Researcher: The target is a DUF559 domain-containing protein from Salipiger, possibly a single domain of it: MRQSFFQTYDARILRQVPTPAEAQLWQALRRRQLGGAKFRRQAPVGPWLLPFVCARARLAVVLYDDATVRAEAQEMHSGLRARGWRVLWLAEDAVCADPAGALTTIEEALNND

The starting binder is a nanobody, with both chains numbered sequentially: QVQLQESGGGLVQAGGSLRLSCAASRSNYNFLLVNWYRQPPGMQRELVATINGADDTKYADSVKGRFTISRDRARNTVYLQMNSLKPEDTGVYYCNAILRPRFYPEQGEYWGQGTQVTVSS

A model of the two together, with the target as the first chain:
């Protein structure tokens, strides 16, 4: 079969742009800026790809919005908990409205082992 | 299961305009790549326009300058605005997309069922 247009455009074409909330949080989480914690973005944990994780603290920071399906979110939450992860949920619009407050919440979660 | 749903087709006079829409049936699926194809009567399906996750676009020469593909991220919908329509634009238009559910690494390719566009002279 002839190669399609898609086969000539690799992963660069298929990458997903971060949400505004994800972009804002990453600027403050990168390079150990928040309490010295190492965060990774778009990190695989079990069958999921999570926005932010700190492995040392076993903390997953997950963003939700109106498109988030509640039953699927609950299943993911339970699965992460079963795997020993603490899960912090932040609303996308709340992060955008008050980034400093969101970071305070994340820092408090880091400190509550 | 997630499905693609096209809308906006119909009958229009030459020189007229239509806007096609393509939406995913599940709100937590993201468009990574979207193509509009068309199939003229008795002909092979052909690529018309494409838009990727970074909003880069590409068009077939036969529609360049007349058609515009765009995305509304808030509605999670991709559009094909078709202006200055000609009888040769007649055909079934299909939305084809690479979708990935939020929080999962797996992606898949999906096709809509098609929407008829008829341009009368």
């Amino acid at each position: 079969m002839r190669q399609s247009f898609f086969q000539t455009y690799d992963a660069r074409i298929l990458r997903q742009v971060p949400t505004p909330a994800e972009a804002q949080l990453w600027q403050a989480l990168r390079r150990r800026q928040l309490g010295g914690a190492k965060f990774r973005r778009q990190a695989p944990v079990g069958p999921w790809l999570l926005p932010f994780v700190c492995a040392r603290a076993r903390l997953a920071v997950v963003l939700y919005d109106d498109a988030t399906v509640r039953a699927e979110a609950q299943e993911m939450h339970s699965g992460l908990r079963a795997r020993g992860w603490r899960v912090l949920w932040l609303a996308e619009d709340a992060v955008c409205a008050d980034p400093a407050g969101a970071l305070t919440t994340i820092e408090e979660a880091l400190n509550n082992d | 299961q997630v499905q693609l749903q096209e809308s906006g087709g119909g009958l229009v006079q030459a020189g007229g305009s239509l806007r096609l829409s393509c939406a995913a049936s599940r709100s937590n699926y993201n468009f990574l790549l979207v193509n509009w194809y068309r199939q003229p009567p008795g002909m092979q399906r052909e690529l018309v326009a494409t838009i990727n996750g970074a909003d880069d676009t590409k068009y077939a020469d036969s529609v360049k300058g007349r058609f515009t593909i765009s995305r509304d991220r808030a509605r999670n919908t991709v559009y094909l605005q078709m202006n200055s329509l000609k009888p040769e634009d007649t055909g079934v238009y299909y939305c084809n997309a690479i979708l990935r559910p939020r929080f999962y690494p797996e992606q898949g390719e999906y096709w809509g069922q098609g929407t008829q566009v008829t341009v009368s002279s």

What is the site like?

Modeller: It spans a loop around the target's Leu14 and Gln16, strands carrying Trp48, Leu49 and Val62, and the acidic Glu22, Asp65, Glu72 and Glu92. All structures and outcomes here are computed, and none is measured.

Researcher: The first trial makes Leu32Ile in CDR1 and Gly53Asn in CDR2. Leu32 rests against the target's Leu14 and Gln16, while Gly53 grazes its Val17.

Modeller: Predicted affinity is about level, so the start remains the running best. Asn53 meets Val17, but Ile32 has no lasting contact and the binder's Leu33 leaves Leu14. Gain and loss may cancel.

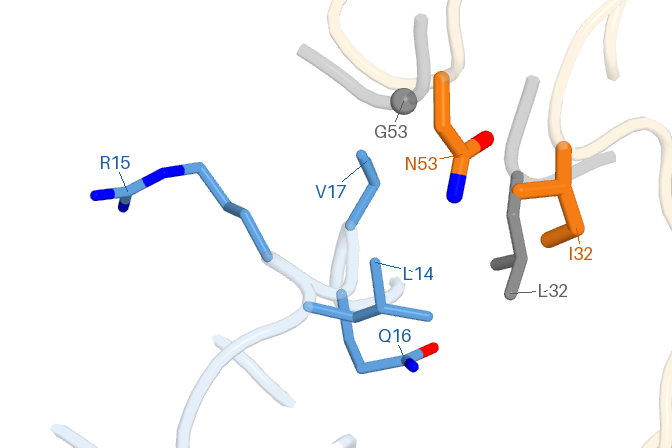
Gly53Asn and Leu32Ile near target Leu14 to Val17, with old side chains gray, new ones orange and target residues blue. Here and below, any dashes link polar atoms that lie close in one sampled model; the text follows the consensus of the predictions, so the two can differ.

Researcher: What about Pro101Lys and Pro105Arg in CDR3? Pro101 has no steady partner, and Pro105 lies against the target's Leu49.

Modeller: The modelled interface improves, making this the running best. The pose shifts, and Lys101 forms a salt bridge with the target's Glu72. Arg105 lies along its Pro44 and Pro47, hydrogen-bonds to the Gly46 backbone and pairs backbones with Pro47. Either change could be responsible, since both add polar bonds that proline cannot make.

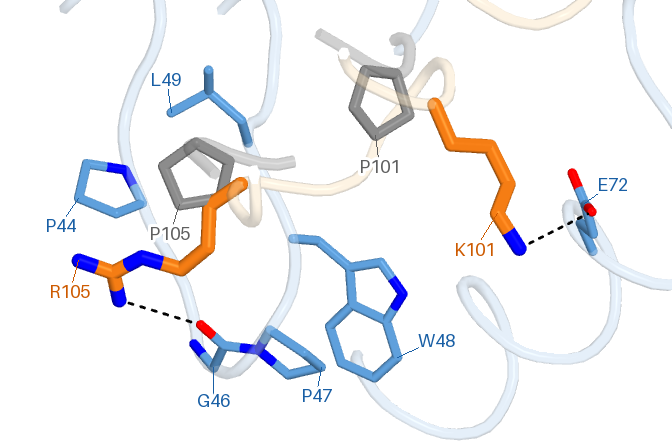
Pro105Arg and Pro101Lys with target Pro44, Gly46, Pro47 and Glu72.

Researcher: Next come Phe103Tyr and Tyr104Phe. Phe103 pairs backbones with the target's Leu49 and contacts Val62, Thr68, Met76 and Trp89. Tyr104 touches its Trp48 and hydrogen-bonds to Glu75.

Modeller: The modelled interface holds about steady, and neither change is kept. Tyr103 hydrogen-bonds to the target's Glu22 and Leu63 backbone, while Phe104 keeps Trp48 but loses Glu75. One hydroxyl may simply offset the other.

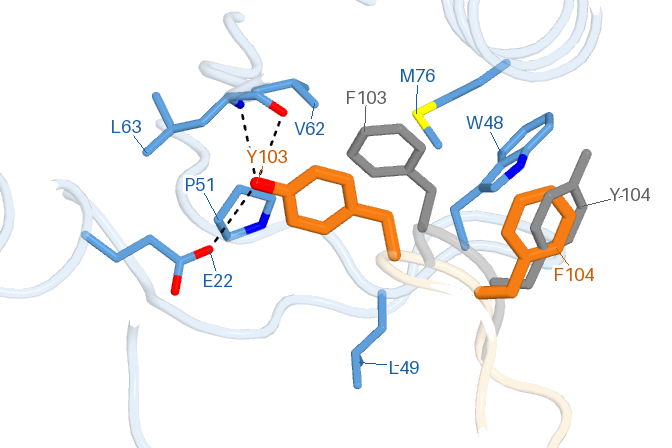
Phe103Tyr and Tyr104Phe with target Glu22, Trp48, Leu49 and Leu63.

Researcher: And Phe103Gly with Gly108Asn? Phe103 has those same partners, and Gly108 has no regular contact.

Modeller: Predicted affinity rises, and this becomes the running best. Gly103 keeps only the backbone bond to the target's Leu49, and Asn108 finds no steady partner. The contacts don't explain the gain, though the ring appears dispensable here.

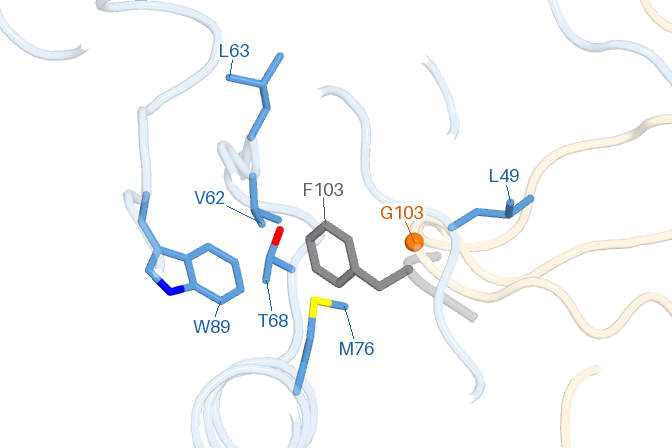
Phe103Gly with target Leu49, Val62, Thr68, Met76 and Trp89.

Researcher: Then Leu33Val with Gly103Asn, where Leu33 touches the target's Leu14 and Gly103 bonds to its Leu49?

Modeller: That pair is computed to be unfavorable and is dropped. The binder sits differently, with Val33 just brushing the target's Val17 and Asn103 against Glu72. Losing both the Leu14 contact and the Leu49 backbone bond plausibly costs it.

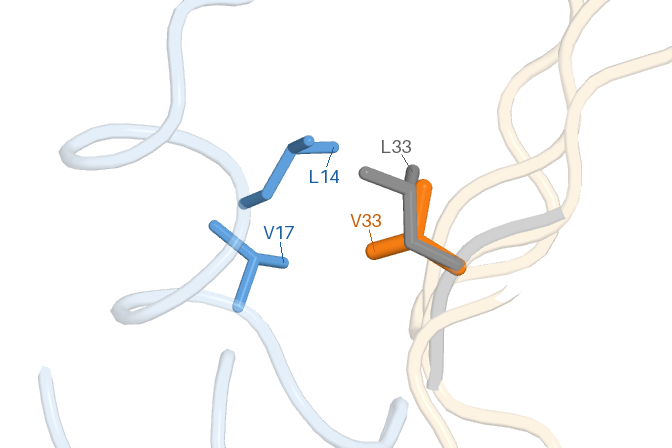
Leu33Val near target Leu14 and Val17, with the old binder overlaid on the new pose.

Researcher: How about Arg26Gly with Gly103Ser? Arg26 in CDR1 forms a salt bridge with the target's Glu72, and Gly103 still pairs with Leu49.

Modeller: The modelled interface deteriorates sharply, so both are discarded. No reliable placement emerges, leaving no contacts to interpret. Removing a positive partner for Glu72 is a possible cause, but serine may contribute.

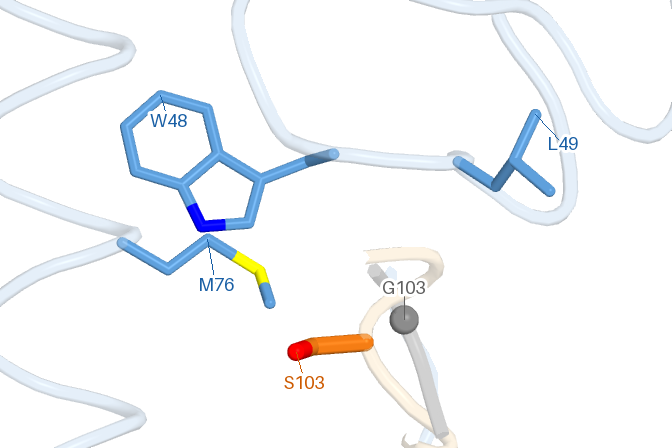
Gly103Ser near target Trp48, Leu49 and Met76, with the variant overlaid on the earlier pose.

Researcher: Now Asn30Leu and Ile98Arg. Asn30 skims the target's Gln16, and Ile98 has no steady contact in this design.

Modeller: Predicted affinity falls, and the running best stands. Leu30 meets Gln16 and Arg98 finds no partner, while the binder's Leu32 loses the target's Leu14 and Gln16. Disturbing that existing packing may outweigh the new contact.

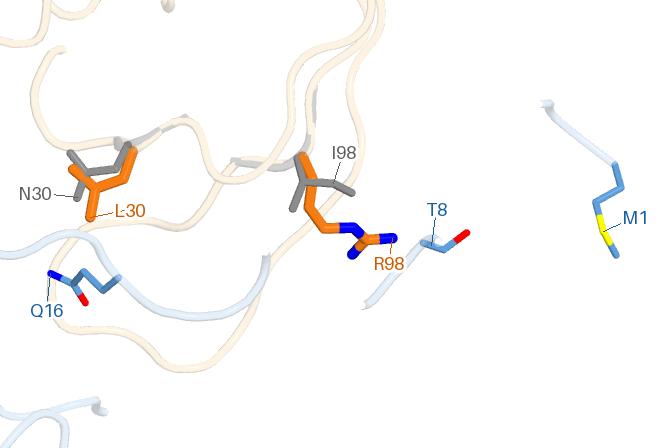
Ile98Arg and Asn30Leu with target Met1, Thr8 and Gln16.

Researcher: What of Asn28Arg with Tyr104Val? Asn28 touches the target's Ala67 and hydrogen-bonds to Glu72, while Tyr104 leans on its Trp48.

Modeller: They are computed to be strongly unfavorable and are left behind. Arg28 keeps Ala67 without bonding to Glu72, and the binder's Lys101 loses its packing against that glutamate. Val104 hardly reaches Trp48, probably being too short to replace a ring.

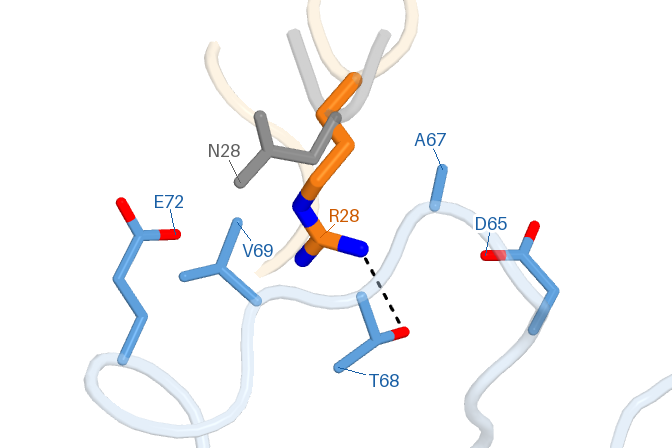
Asn28Arg with target Asp65, Ala67, Val69 and Glu72.

Researcher: Take Gly53Lys and Glu109Lys. Gly53 lightly touches the target's Arg15 to Val17, and Glu109 contacts its Met1.

Modeller: Predicted affinity falls steeply, so neither stays. Lys53 spreads over the target's Ile13, Leu14, Arg15 and Val17, bonding to the Arg15 backbone. However, Lys109 loses Met1, and the binder's Arg100 loses its hydrogen bond to Gln16. Added positive charge near Arg15 may also hurt.

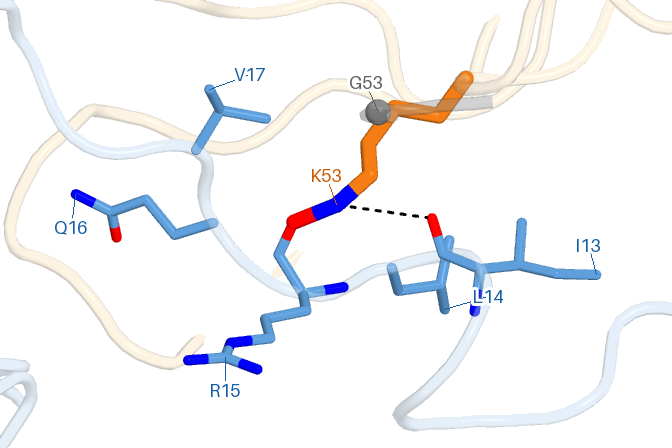
Gly53Lys with target Ile13 to Val17.

Researcher: The next trial combines Asn28Asp, Ala54Glu and Gly103Tyr. Asn28 contacts the target's Ala67 and Glu72, Ala54 grazes Arg15 and Val17, and Gly103 pairs with Leu49.

Modeller: The modelled interface improves, and all three enter the running best. Tyr103 keeps the backbone bond, fits against the target's Pro51, Val62 and Leu63, and hydrogen-bonds to Glu22. Glu54 settles against Arg15, a suitable neighbor for an acid. These gains may outweigh placing Asp28 near the like-charged Glu72, but no change is isolated.

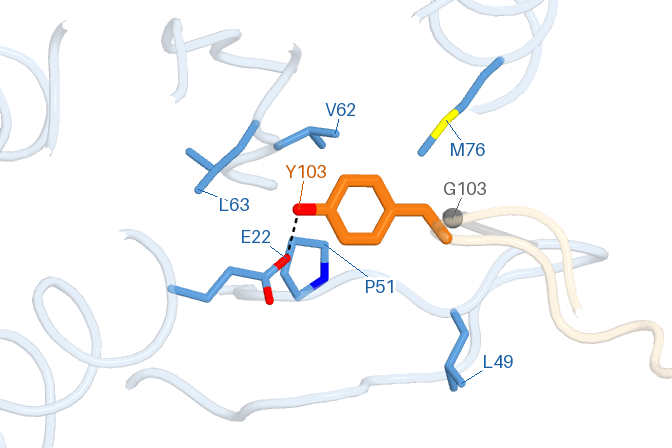
Gly103Tyr with target Glu22, Leu49, Pro51, Val62 and Leu63.

Researcher: Suppose we take Lys101Ile, Tyr103Phe and Arg105Lys. Lys101 bridges to the target's Glu72, Tyr103 bonds to Glu22 and Leu49, and Arg105 covers Pro44 and Gly46 to Leu49.

Modeller: Predicted affinity falls a long way, and the running best is unchanged. Ile101 loses Glu72, Phe103 moves toward the target's Met76 and Trp89, and Lys105 keeps the backbone bonds but leaves Pro44 and Trp48. The binder's Arg102 also loses its salt bridge to Glu22. Weaker pairing with the acids is a likely cause.

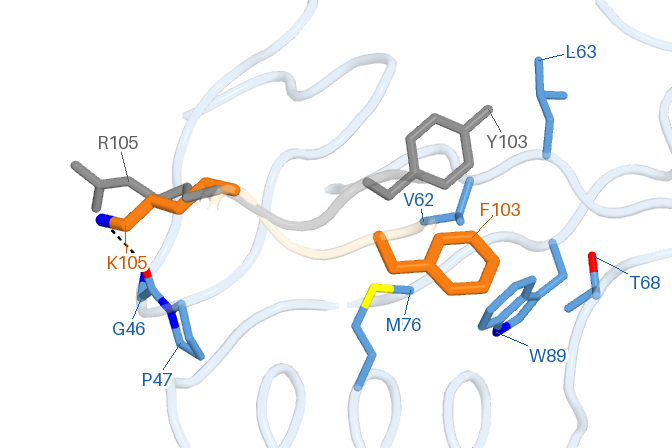
Tyr103Phe and Arg105Lys with target Gly46, Pro47, Val62, Met76 and Trp89.

Researcher: And Lys101Asn, Arg105Leu and Gln107Glu? The first two start from those same contacts. Gln107 hydrogen-bonds to the backbone of the target's Arg12 and Leu14 and touches Ile13 and Leu14.

Modeller: This set is computed to be unfavorable and is not kept. Asn101 scarcely meets Glu72, Leu105 retains the packing but loses the Gly46 bond, and Glu107 only brushes Arg12. Each gives up polar bonding, so the cost may be shared.

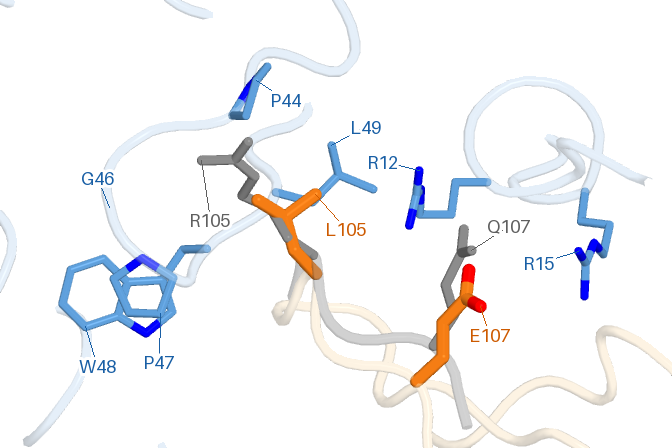
Arg105Leu and Gln107Glu with target Arg12, Pro44 and Gly46 to Leu49.

Researcher: What happens with Gly53Leu and Tyr103Glu? Gly53 now pairs backbones with the target's Val17, and Tyr103 sits by Glu22, Leu49, Pro51, Val62 and Leu63.

Modeller: The modelled interface deteriorates severely, and both are rejected. The binder has no dependable pose, so reasons are tentative. Leucine may crowd the Val17 pairing, and glutamate would bring negative charge into a largely nonpolar patch beside Glu22.

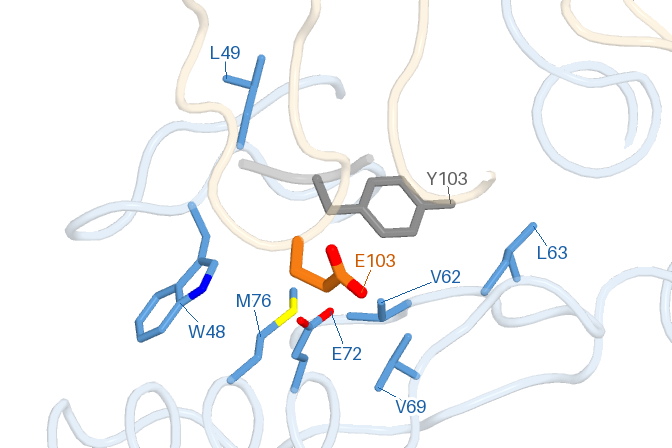
Tyr103Glu near target Leu49, Val62, Leu63 and Glu72, with the variant overlaid on the earlier pose.

Researcher: Consider Asn30Arg with Tyr104Met. Asn30 is at the fringe of the target's Gln16, and Tyr104 both touches and hydrogen-bonds to its Trp48.

Modeller: Predicted affinity falls, so these go too. Arg30 reaches Gln16, but Met104 only skims Trp48, and the binder's Gly53 loses its bond to Val17. As with valine, the missing ring at 104 may matter.

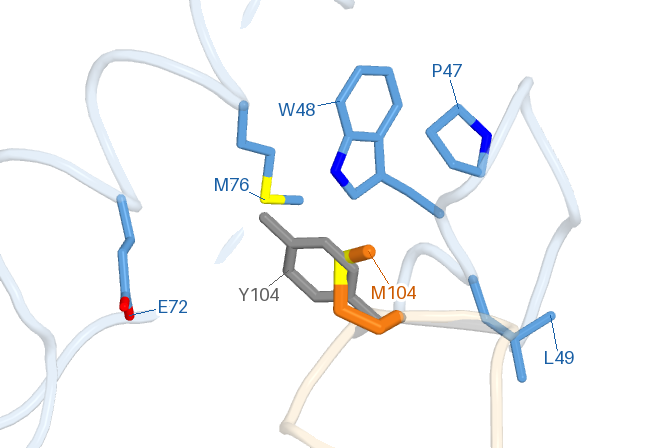
Tyr104Met with target Pro47, Trp48 and Leu49.

Researcher: What about Leu32Phe and Gln107Leu? Leu32 contacts the target's Leu14 and Gln16, and Gln107 holds the Arg12 and Leu14 backbone.

Modeller: The modelled interface deteriorates, leaving the running best in place. Phe32 trades Gln16 for Ile13, Leu107 merely grazes Leu14, and the binder's Gly53 and Glu54 lose Val17 and Arg15. Leucine cannot reproduce glutamine's side-chain hydrogen bonds, which may loosen the hold on this loop.

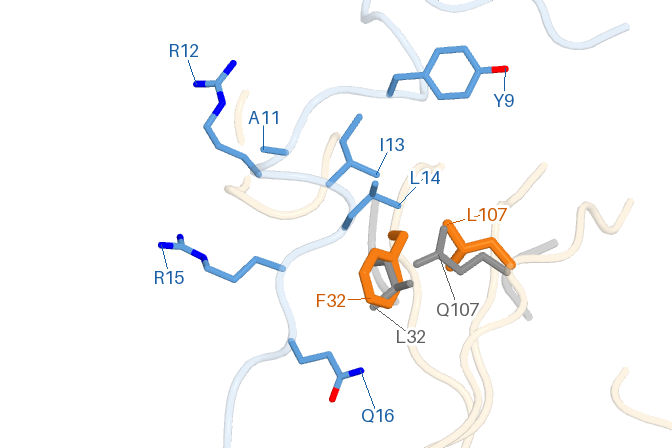
Gln107Leu and Leu32Phe with target Arg12 to Gln16.

Researcher: And Lys101Arg with Gln107Pro, starting from Lys101's bridge to the target's Glu72 and Gln107's bonds to that loop?

Modeller: The pair is computed to be highly unfavorable and is set aside. The pose shifts, Arg101 preserves the salt bridge, and Pro107 has no stable contact. The binder's Leu47 and Thr50 also leave the target's Phe5. Proline is the likelier culprit, though it isn't isolated.

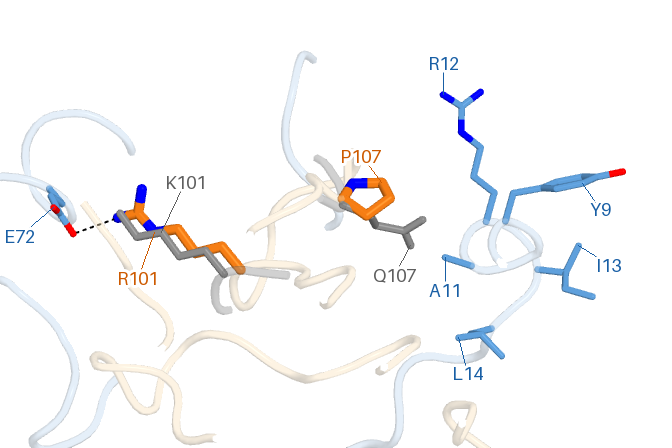
Gln107Pro and Lys101Arg with target Arg12, Ile13, Leu14 and Glu72.

Researcher: Which design is best overall?

Modeller: The one carrying Asn28Asp, Ala54Glu, Pro101Lys, Phe103Tyr, Pro105Arg and Gly108Asn. Its predicted affinity is far above the start's, and its interface is confidently modelled: QVQLQESGGGLVQAGGSLRLSCAASRSDYNFLLVNWYRQPPGMQRELVATINGEDDTKYADSVKGRFTISRDRARNTVYLQMNSLKPEDTGVYYCNAILRKRYYREQNEYWGQGTQVTVSS

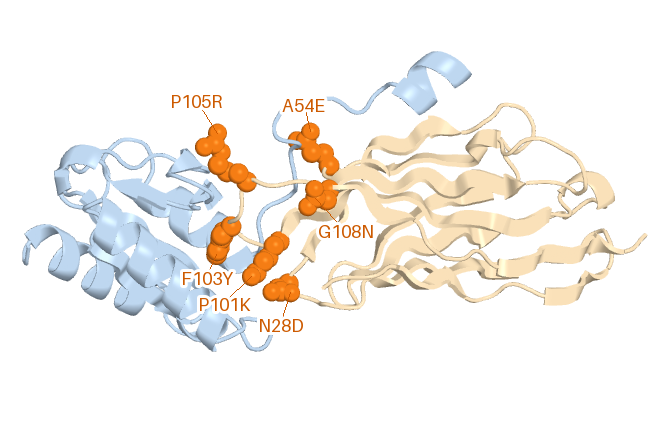
The final complex, with the target pale blue, the binder pale orange and side chains that differ from the start as orange spheres.

Researcher: So what does this target want from a binder?

Modeller: The predictions favor positive side chains facing its acids: Arg26 and Lys101 at the target's Glu72, and Arg102 at Glu22, Asp65 and Glu92. They favor a backbone bond from binder position 103 to Leu49, where glycine serves and tyrosine adds packing and a bond to Glu22. Beside it, they favor an aromatic at 104 against the target's Trp48, and Arg105 along Pro44 to Leu49.

At the target's Arg12 to Val17 loop, they favor Leu32 for packing, Arg100 and Gln107 for hydrogen bonds, a compact residue at 53 and Glu54 beside Arg15. The binder's Leu47, Thr50 and Lys58 cover the target's Phe5.

The predictions argue against removing positive charge at 26 or 101, lysine or leucine at 53, an acid at 103, losing the ring at 104 and replacing Gln107. Because the changes came in groups, each single-position preference remains an inference.